The surface this binder covered on the UPF0235 protein HOK11_00330, from Alphaproteobacteria, consisted of one face of a helix near the end of the chain and two neighboring loops. It had a largely nonpolar middle, with acidic side chains toward either end. The binder was a helical minibinder of 87 residues.

Target sequence: MGVDRPWEVHKDGIRLRLRVTPRARHNAINGILDASAETGGPALKVSVTAPPADGKANAAVLALLAKALHVPKSSLSVIAGAAGRNKLIHIPGDGPTLIPMLEALVDEEAGSTAPKRGNERAKK

Starting binder sequence: SELEIGRGLLGELAAKLQSYKEIVRREGPKQAFKYLVRGWKAVQGLRAELEKNVKSEAIRKAIMNEAYALFYNFYLFLKEEKRKARQ

In silico complex, binder last:
Amino acid sequence: MGVDRPWEVHKDGIRLRLRVTPRARHNAINGILDASAETGGPALKVSVTAPPADGKANAAVLALLAKALHVPKSSLSVIAGAAGRNKLIHIPGDGPTLIPMLEALVDEEAGSTAPKRGNERAKK
Amino acid sequence: SELEIGRGLLGELAAKLQSYKEIVRREGPKQAFKYLVRGWKAVQGLRAELEKNVKSEAIRKAIMNEAYALFYNFYLFLKEEKRKARQ
């Protein structure tokens, strides 16, 4: 179940909640931001080097997601929050096949950037 | 027959996914995301071959459902390999 995830399965694909940081040092997917009143749910943190103006950040976000998920960029759309940092993205297709890609993507980024739980380092 | 074509394509997918499992076991779970992507691309390739060679939408859907199940089980294998490496 994806209740605590930034994505929800819908009839026509996946809706993915993002928190976007433009003008960042790197294009990156930076893990999950916990739910808040501002986001309305958990969000995937995304950094892009592009400036926020004239849709450039949106285009960069869609390009980054398309590359990471190996889907055509033209298939992705911003369905809410186009002018803000909190965005809702539609990813068309068979939700069940996209979920393994999304889960693995989050796990890979969490393993590279997020601190581990303390007791993991004590175990063998 | 179209069903035989579809089953042949599933066999090819299964063999690819099995070989990826063997590589990940040998080279370690750092390779898991790379081979998840390769497995996903193999599923997309199978879909393309079905569209070229199988006119029946019902047969294409049935074969794709089996391909999705193979891919999901492959994902579970990769997830388990990463989990074991953290112990």
């Amino acid at each position: 179940m994806g209740v605590d995830r930034p994505w929800e399965v819908h009839k026509d694909g996946i809706r993915l909640r993002l928190r976007v940081t433009p003008r960042a040092r790197h294009n990156a997917i930076n893990g999950i931001l916990d739910a808040s009143a501002e986001t309305g749910g958990p969000a995937l943190k995304v950094s892009v080097t592009a400036p926020p103006a004239d849709g450039k950040a949106n285009a960069a976000v869609l390009a980054l997601l398309a590359k990471a998920l190996h889907v055509p960029k033209s298939s992705l759309s911003v369905i809410a929050g186009a002018a803000g940092r909190n965005k809702l993205i539609h990813i068309p297709g068979d939700g069940p096949t996209l979920i393994p890609m999304l889960e693995a993507l989050v796990d890979e980024e969490a393993g590279s950037t997020a601190p581990k739980r303390g007791n993991e380092r004590a175990k063998k | 027959s179209e069903l035989e074509i579809g089953r042949g394509l599933l066999g090819e997918l299964a063999a690819k996914l099995q070989s990826y499992k063997e590589i990940v076991r040998r080279e370690g779970p750092k390779q898991a995301f790379k081979y998840l992507v390769r497995g996903w691309k193999a599923v997309q390739g199978l879909r393309a071959e079905l569209e070229k060679n199988v006119k029946s939408e019902a047969i294409r859907k049935a074969i794709m459902n089996e391909a999705y199940a193979l891919f999901y089980n492959f994902y579970l294998f990769l997830k388990e390999e990463k989990r074991k490496a953290r112990q």

Every structure and every effect on binding described here came from a prediction model, and none was measured.

In the starting design, the binder's second helix lay against target H70, M101, A104 and L105 and reached D94. Its third helix ran along the target from D94 to E108. Each variant carried one or two binder swaps and was compared with the reference, the best design up to that point.

## Variant 1: K82R

Binder K82, on the third helix, formed salt bridges with target D107 and E108. Swapping it for arginine was predicted to be harmful. The model could not place the variant with confidence, so there were no new contacts to interpret. Arginine preserved the positive charge, which suggests that charge alone was not enough here.

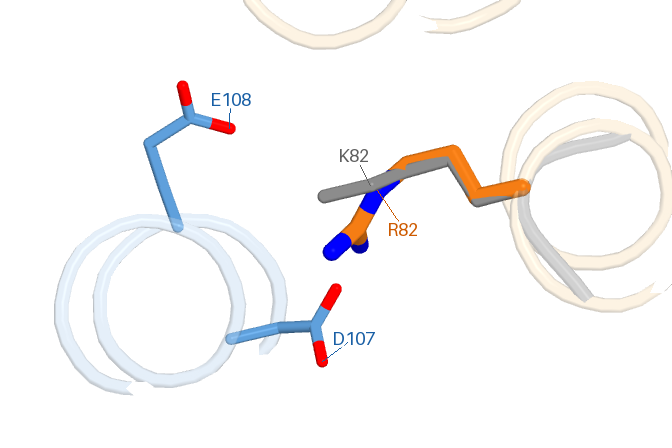
The K82R swap overlaid on the earlier design's pose near target D107 and E108, with the old side chain gray, the new one orange and target residues blue. Here and below, any dashes link polar atoms that lie close in one sampled model; a bond that most other predictions lack is treated as absent in the text.

## Variant 2: Y75Q

Y75, also on the binder's third helix, rested against target P100 and E103. The calculation disfavored glutamine in its place. Again no reliable binding arrangement emerged. Rings often lie well against proline, and a flexible amide may have been a poor substitute.

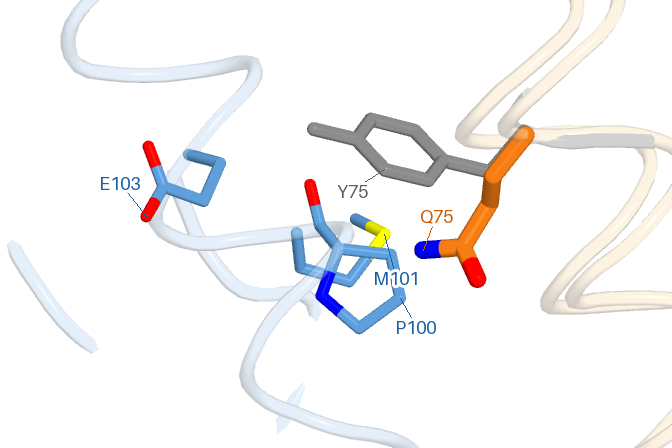
Y75Q overlaid on the earlier design's pose, with target P100, M101 and E103.

## Variant 3: Y68F

Binder Y68 touched target D94 and T97 and made a hydrogen bond to D94. Removing its hydroxyl by a swap to phenylalanine was predicted to be harmless, with no clear gain. F68 kept only the T97 contact, and the binder shifted on the target. The hydrogen bond appeared dispensable, and the starting design remained the reference.

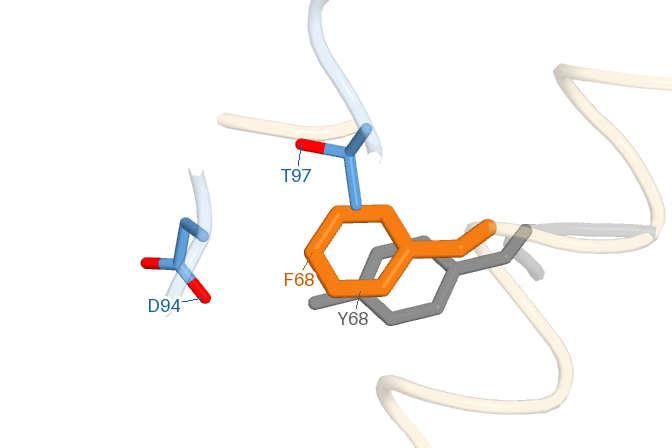
Y68F beside target D94 and T97.

## Variant 4: R38K and W40F

Both swaps were on the binder's second helix, where R38 had no lasting contact with the target and W40 leaned on target H70 and M101. The pair was strongly favored by the calculation and was carried forward in the new reference.

K38 likewise made no lasting contact, while F40 settled against target T97, L98 and M101. On the third helix, binder Y75 gained a contact with target A104 and a hydrogen bond to D107. A smaller, wholly nonpolar ring may have fitted this patch better and let both helices seat closely. Because the swaps came together, however, neither could be given the credit alone.

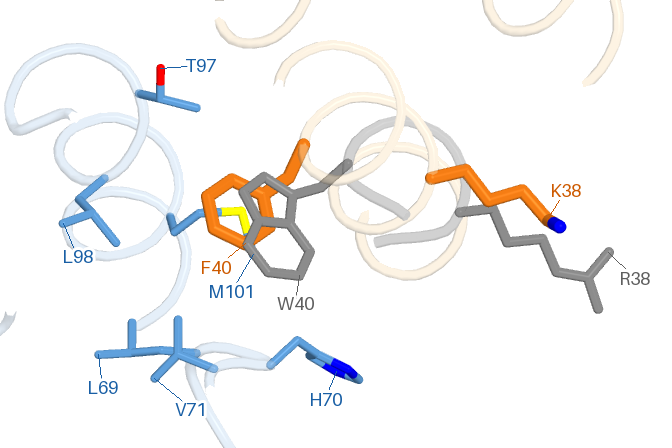
W40F and R38K, with target L69, H70, V71, T97, L98 and M101.

## Variant 5: R47A and Y75L

Binder R47, on the second helix, lay against target D94 and formed a salt bridge with it. Y75 now spanned target P100, E103 and A104 and hydrogen-bonded to D107. Changing them to alanine and leucine, respectively, was predicted to be very harmful. The binder's position became too uncertain to read contacts from. A charge pair and a ring had been removed at once, so the loss could not be assigned to either.

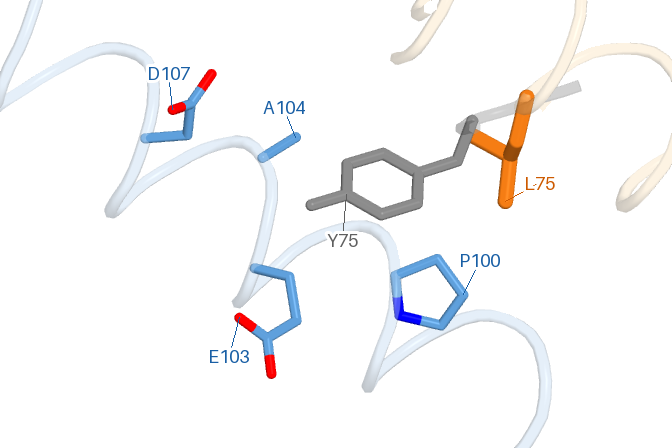
Y75L beside target P100, E103, A104 and D107.

## Variant 6: F40W and R86Y

This variant restored tryptophan at binder position 40, where phenylalanine touched target T97, L98 and M101. It also put tyrosine in place of R86, near the binder's end, which in this reference had no persistent target contact. The calculation strongly disfavored the combination.

Y86 found no stable partner. W40 kept the phenylalanine's neighbors, reached target V71 and hydrogen-bonded to T97, but binder Y75 lost its hold on target A104 and D107. The larger ring may have propped the binder away from the target helix, although R86Y could also have contributed. Extra contacts at one position did not guarantee a better predicted interface.

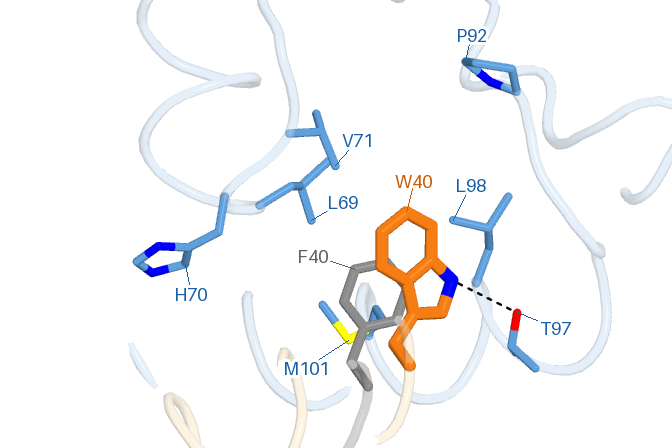
F40W among target L69, H70, V71, P92, T97, L98 and M101.

## Variant 7: F33L

F33, early in the binder's second helix, touched target A104. Leucine there was predicted to be harmless, and the reference stayed as it was. L33 made no consistent contact with the target, so this peripheral ring probably contributed little.

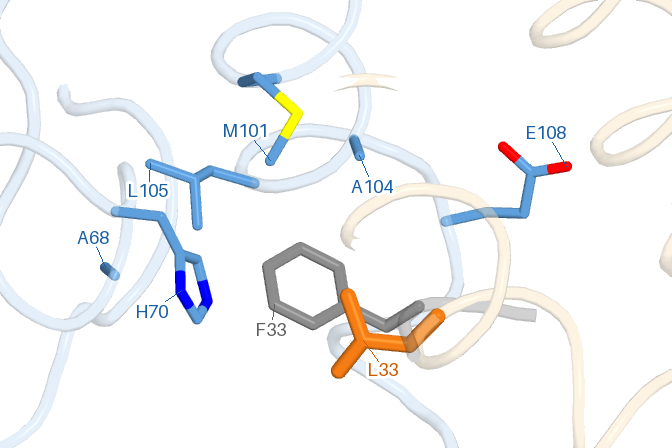
F33L near target A68, H70, M101, A104, L105 and E108.

## Variant 8: F71H

Binder F71, on the third helix, covered target T97 and P100. The calculation neither favored nor disfavored histidine, and the swap was not kept. H71 retained P100 but lost T97, while neighboring binder Y72 picked up target I99. A smaller, more polar ring seemed adequate, perhaps because it still covered the proline.

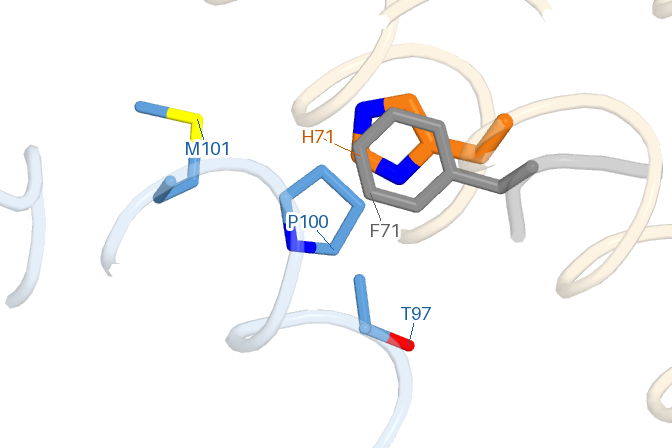
F71H beside target T97, P100 and M101.

## Variant 9: Y75Q

Glutamine was tried again at binder position 75, now in a reference whose tyrosine touched target P100, E103 and A104 and hydrogen-bonded to D107. As before, it was predicted to be harmful.

This time the contacts could be read: Q75 touched only P100, and binder F33 came away from target A104. New contacts from binder K41 to target H70, Y72 to P100 and K82 to D107 did not compensate. With Y75L absent, this swap tested the position by itself, and the loss of a flat ring was a plausible cause.

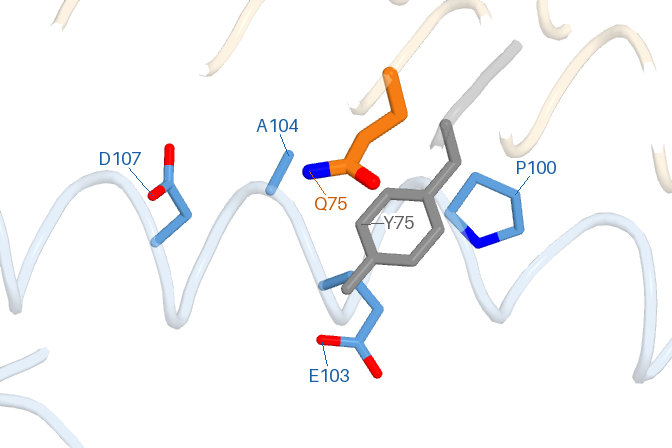
Y75Q beside target P100, E103, A104 and D107.

## Variant 10: R47I

Isoleucine replaced binder R47, which both touched target D94 and paired with its charge. The swap was predicted to be harmless but brought no advantage, and arginine stayed. I47 still lay against D94 without the salt bridge. Charge pairs near water often add little, since both partners are well solvated when apart. This shifted suspicion toward Y75L in variant 5, though alanine might have been less tolerated than isoleucine at position 47.

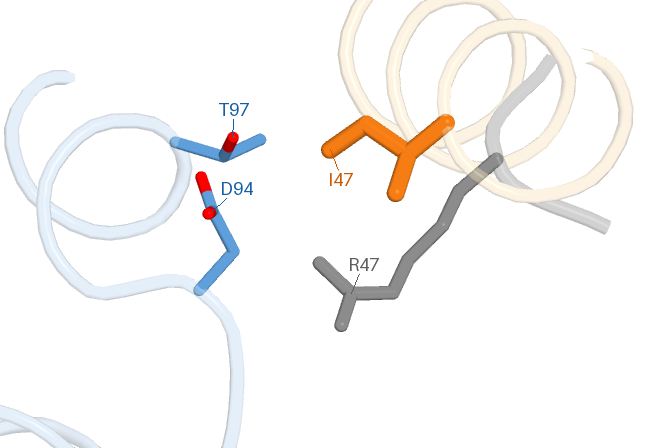
R47I beside target D94 and T97.

## Variant 11: Y68F

The swap from variant 3 returned in the design carrying K38 and F40. Here binder Y68 contacted target D94 and P96 and hydrogen-bonded to D94. This time the calculation favored phenylalanine, and the variant became the reference.

F68 lay against target D94, P96 and T97. Its own hydrogen bond was gone, as was that between binder Y75 and target D107. Without the hydroxyl, the ring may have nestled more closely against the start of the target helix. Since the same swap had been neutral earlier, its benefit apparently depended on how the rest of the binder sat.

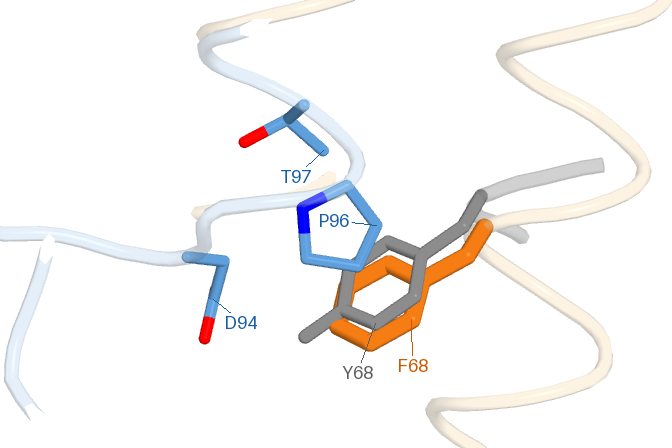
Y68F beside target D94, P96 and T97.

## Variant 12: F71L

Leucine was tried in place of binder F71, which still covered target T97 and P100. It was predicted to be harmless, leaving the reference unchanged. L71 held both contacts, and binder F33, L36 and R47 gained contacts with target M101, P100 and D94, respectively. The position apparently needed an uncharged side chain of some bulk, but not necessarily an aromatic one.

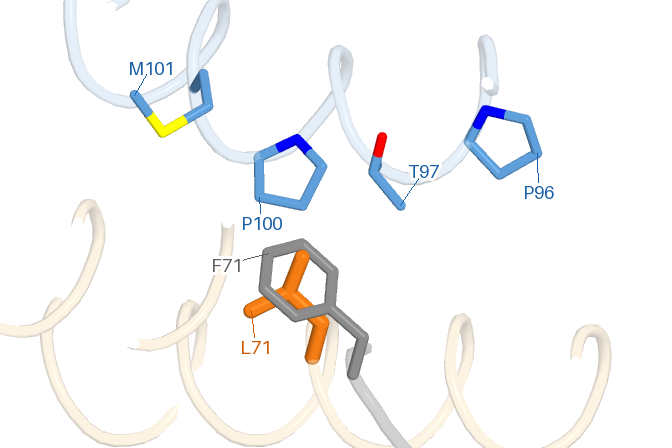
F71L beside target P96, T97, P100 and M101.

## Variant 13: Y75H

Binder Y75, lying across target P100, E103 and A104, was swapped for histidine. The calculation was indifferent, and tyrosine was retained. H75 touched only P100, just as the disfavored glutamine had, so the contacts did not explain the difference. One inference is that a flat ring against the proline mattered more than how far the side chain reached.

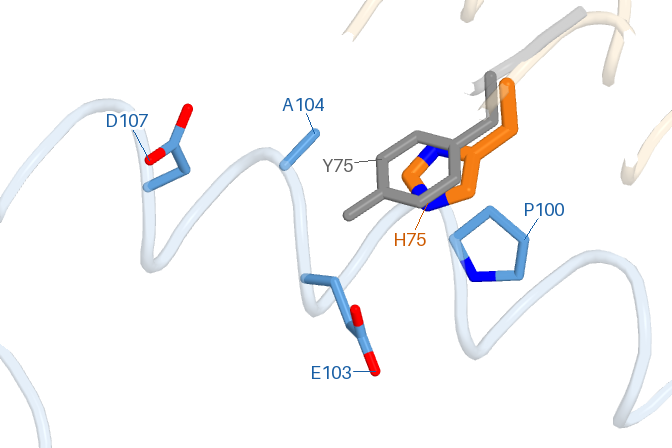
Y75H beside target P100, E103, A104 and D107.

## Variant 14: K79E

K79, on the binder's third helix, only grazed target D107. Reversing its charge with glutamate was predicted to be harmless, and the swap was not adopted. E79 sat close to the like-charged D107, binder K82 switched its salt bridge from target E108 to D107, and Y75 lost target A104. Water and the nearby lysine may have softened the repulsion.

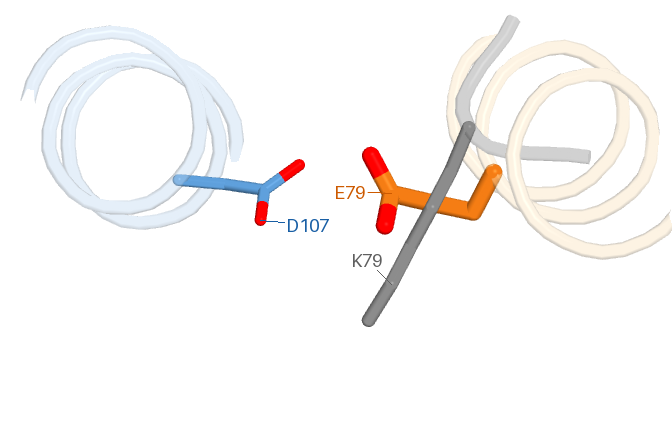
K79E near target D107.

## Variant 15: F40H

Histidine replaced binder F40, which in this reference was surrounded by target V71, T97, L98 and M101. The swap was disfavored by the calculation. H40 kept only M101, and binder Y75 slipped off target A104. The smaller, polar ring probably filled this nonpolar patch less well, and its nitrogens would have been costly to shield from water.

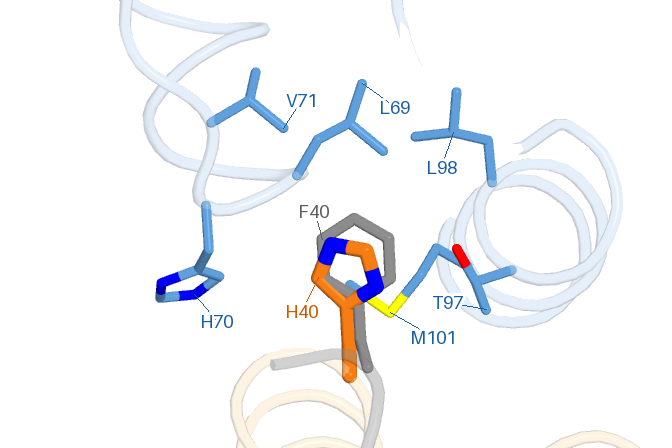
F40H among target L69, H70, V71, T97, L98 and M101.

## Variant 16: F71D

Aspartate took the place of binder F71 over target T97 and P100. This was predicted to be very harmful. D71 scarcely reached either residue and binder Y75 lost target A104, although binder L36 and V37 gained contacts with target P100 and M101, respectively. Unlike leucine or histidine, aspartate was both short and negative, so it probably left the surface poorly covered while placing a charge in largely nonpolar surroundings.

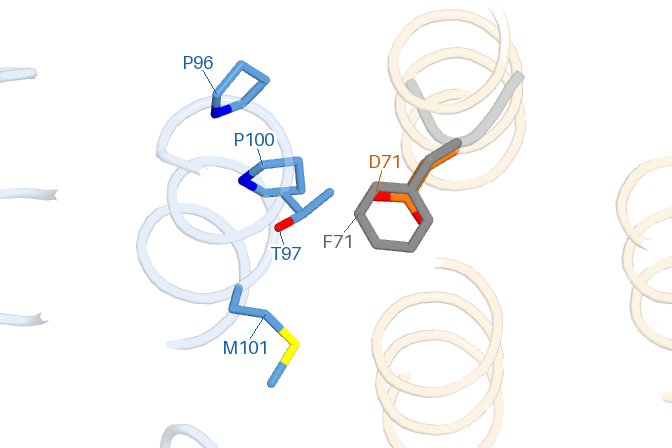
F71D beside target P96, T97, P100 and M101.

## Variant 17: Y75E

Glutamate was placed at binder position 75, where tyrosine contacted target P100, E103 and A104. The calculation strongly disfavored it. E75 touched only P100, like glutamine and histidine before it. The larger penalty plausibly came from losing the ring while also bringing a negative charge toward target E103 and D107.

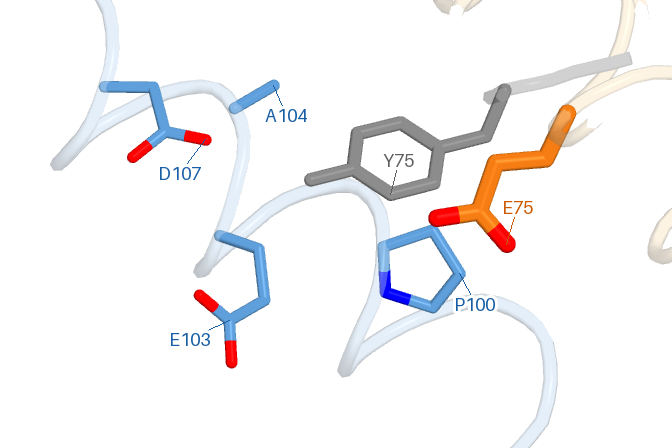
Y75E beside target P100, E103, A104 and D107.

## What the target wants from a binder

The best design was variant 11, which carried R38K, W40F and Y68F. It was strongly favored over the start by the calculation, and its interface was modelled with confidence.

Final binder sequence: SELEIGRGLLGELAAKLQSYKEIVRREGPKQAFKYLVKGFKAVQGLRAELEKNVKSEAIRKAIMNEAFALFYNFYLFLKEEKRKARQ

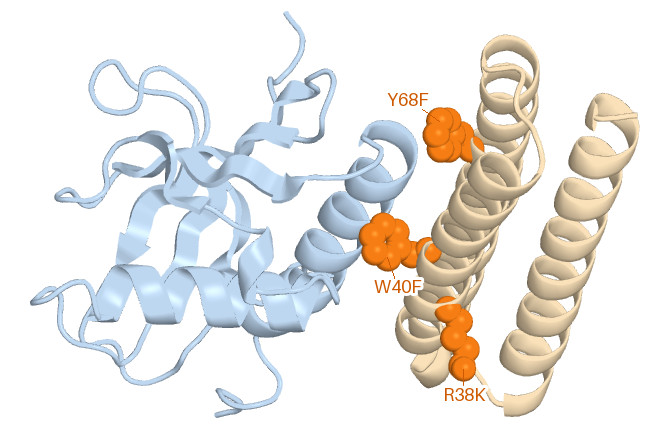
The whole final complex, with the target pale blue, the binder pale orange and the side chains that differ from the start as orange spheres.

The predictions favored an interface carried by binder positions 40, 68, 71 and 75. Position 40 did best with phenylalanine against target V71, T97, L98 and M101. Histidine was worse, as were the tryptophan designs, though those comparisons each involved a second swap. Position 68 preferred phenylalanine over target D94, P96 and T97 once K38 and F40 were present. Position 71 accepted phenylalanine, leucine or histidine near target P100, while position 75 tolerated only the rings among the residues tried, tyrosine and histidine.

The edges were more forgiving in the calculation, allowing leucine at binder position 33, isoleucine at 47 and glutamate at 79. At 82, lysine was preferred to arginine in the one comparison made. Above all, the predictions argued against acidic side chains at binder positions 71 and 75, and against giving up close nonpolar packing at 40 or the ring at 75.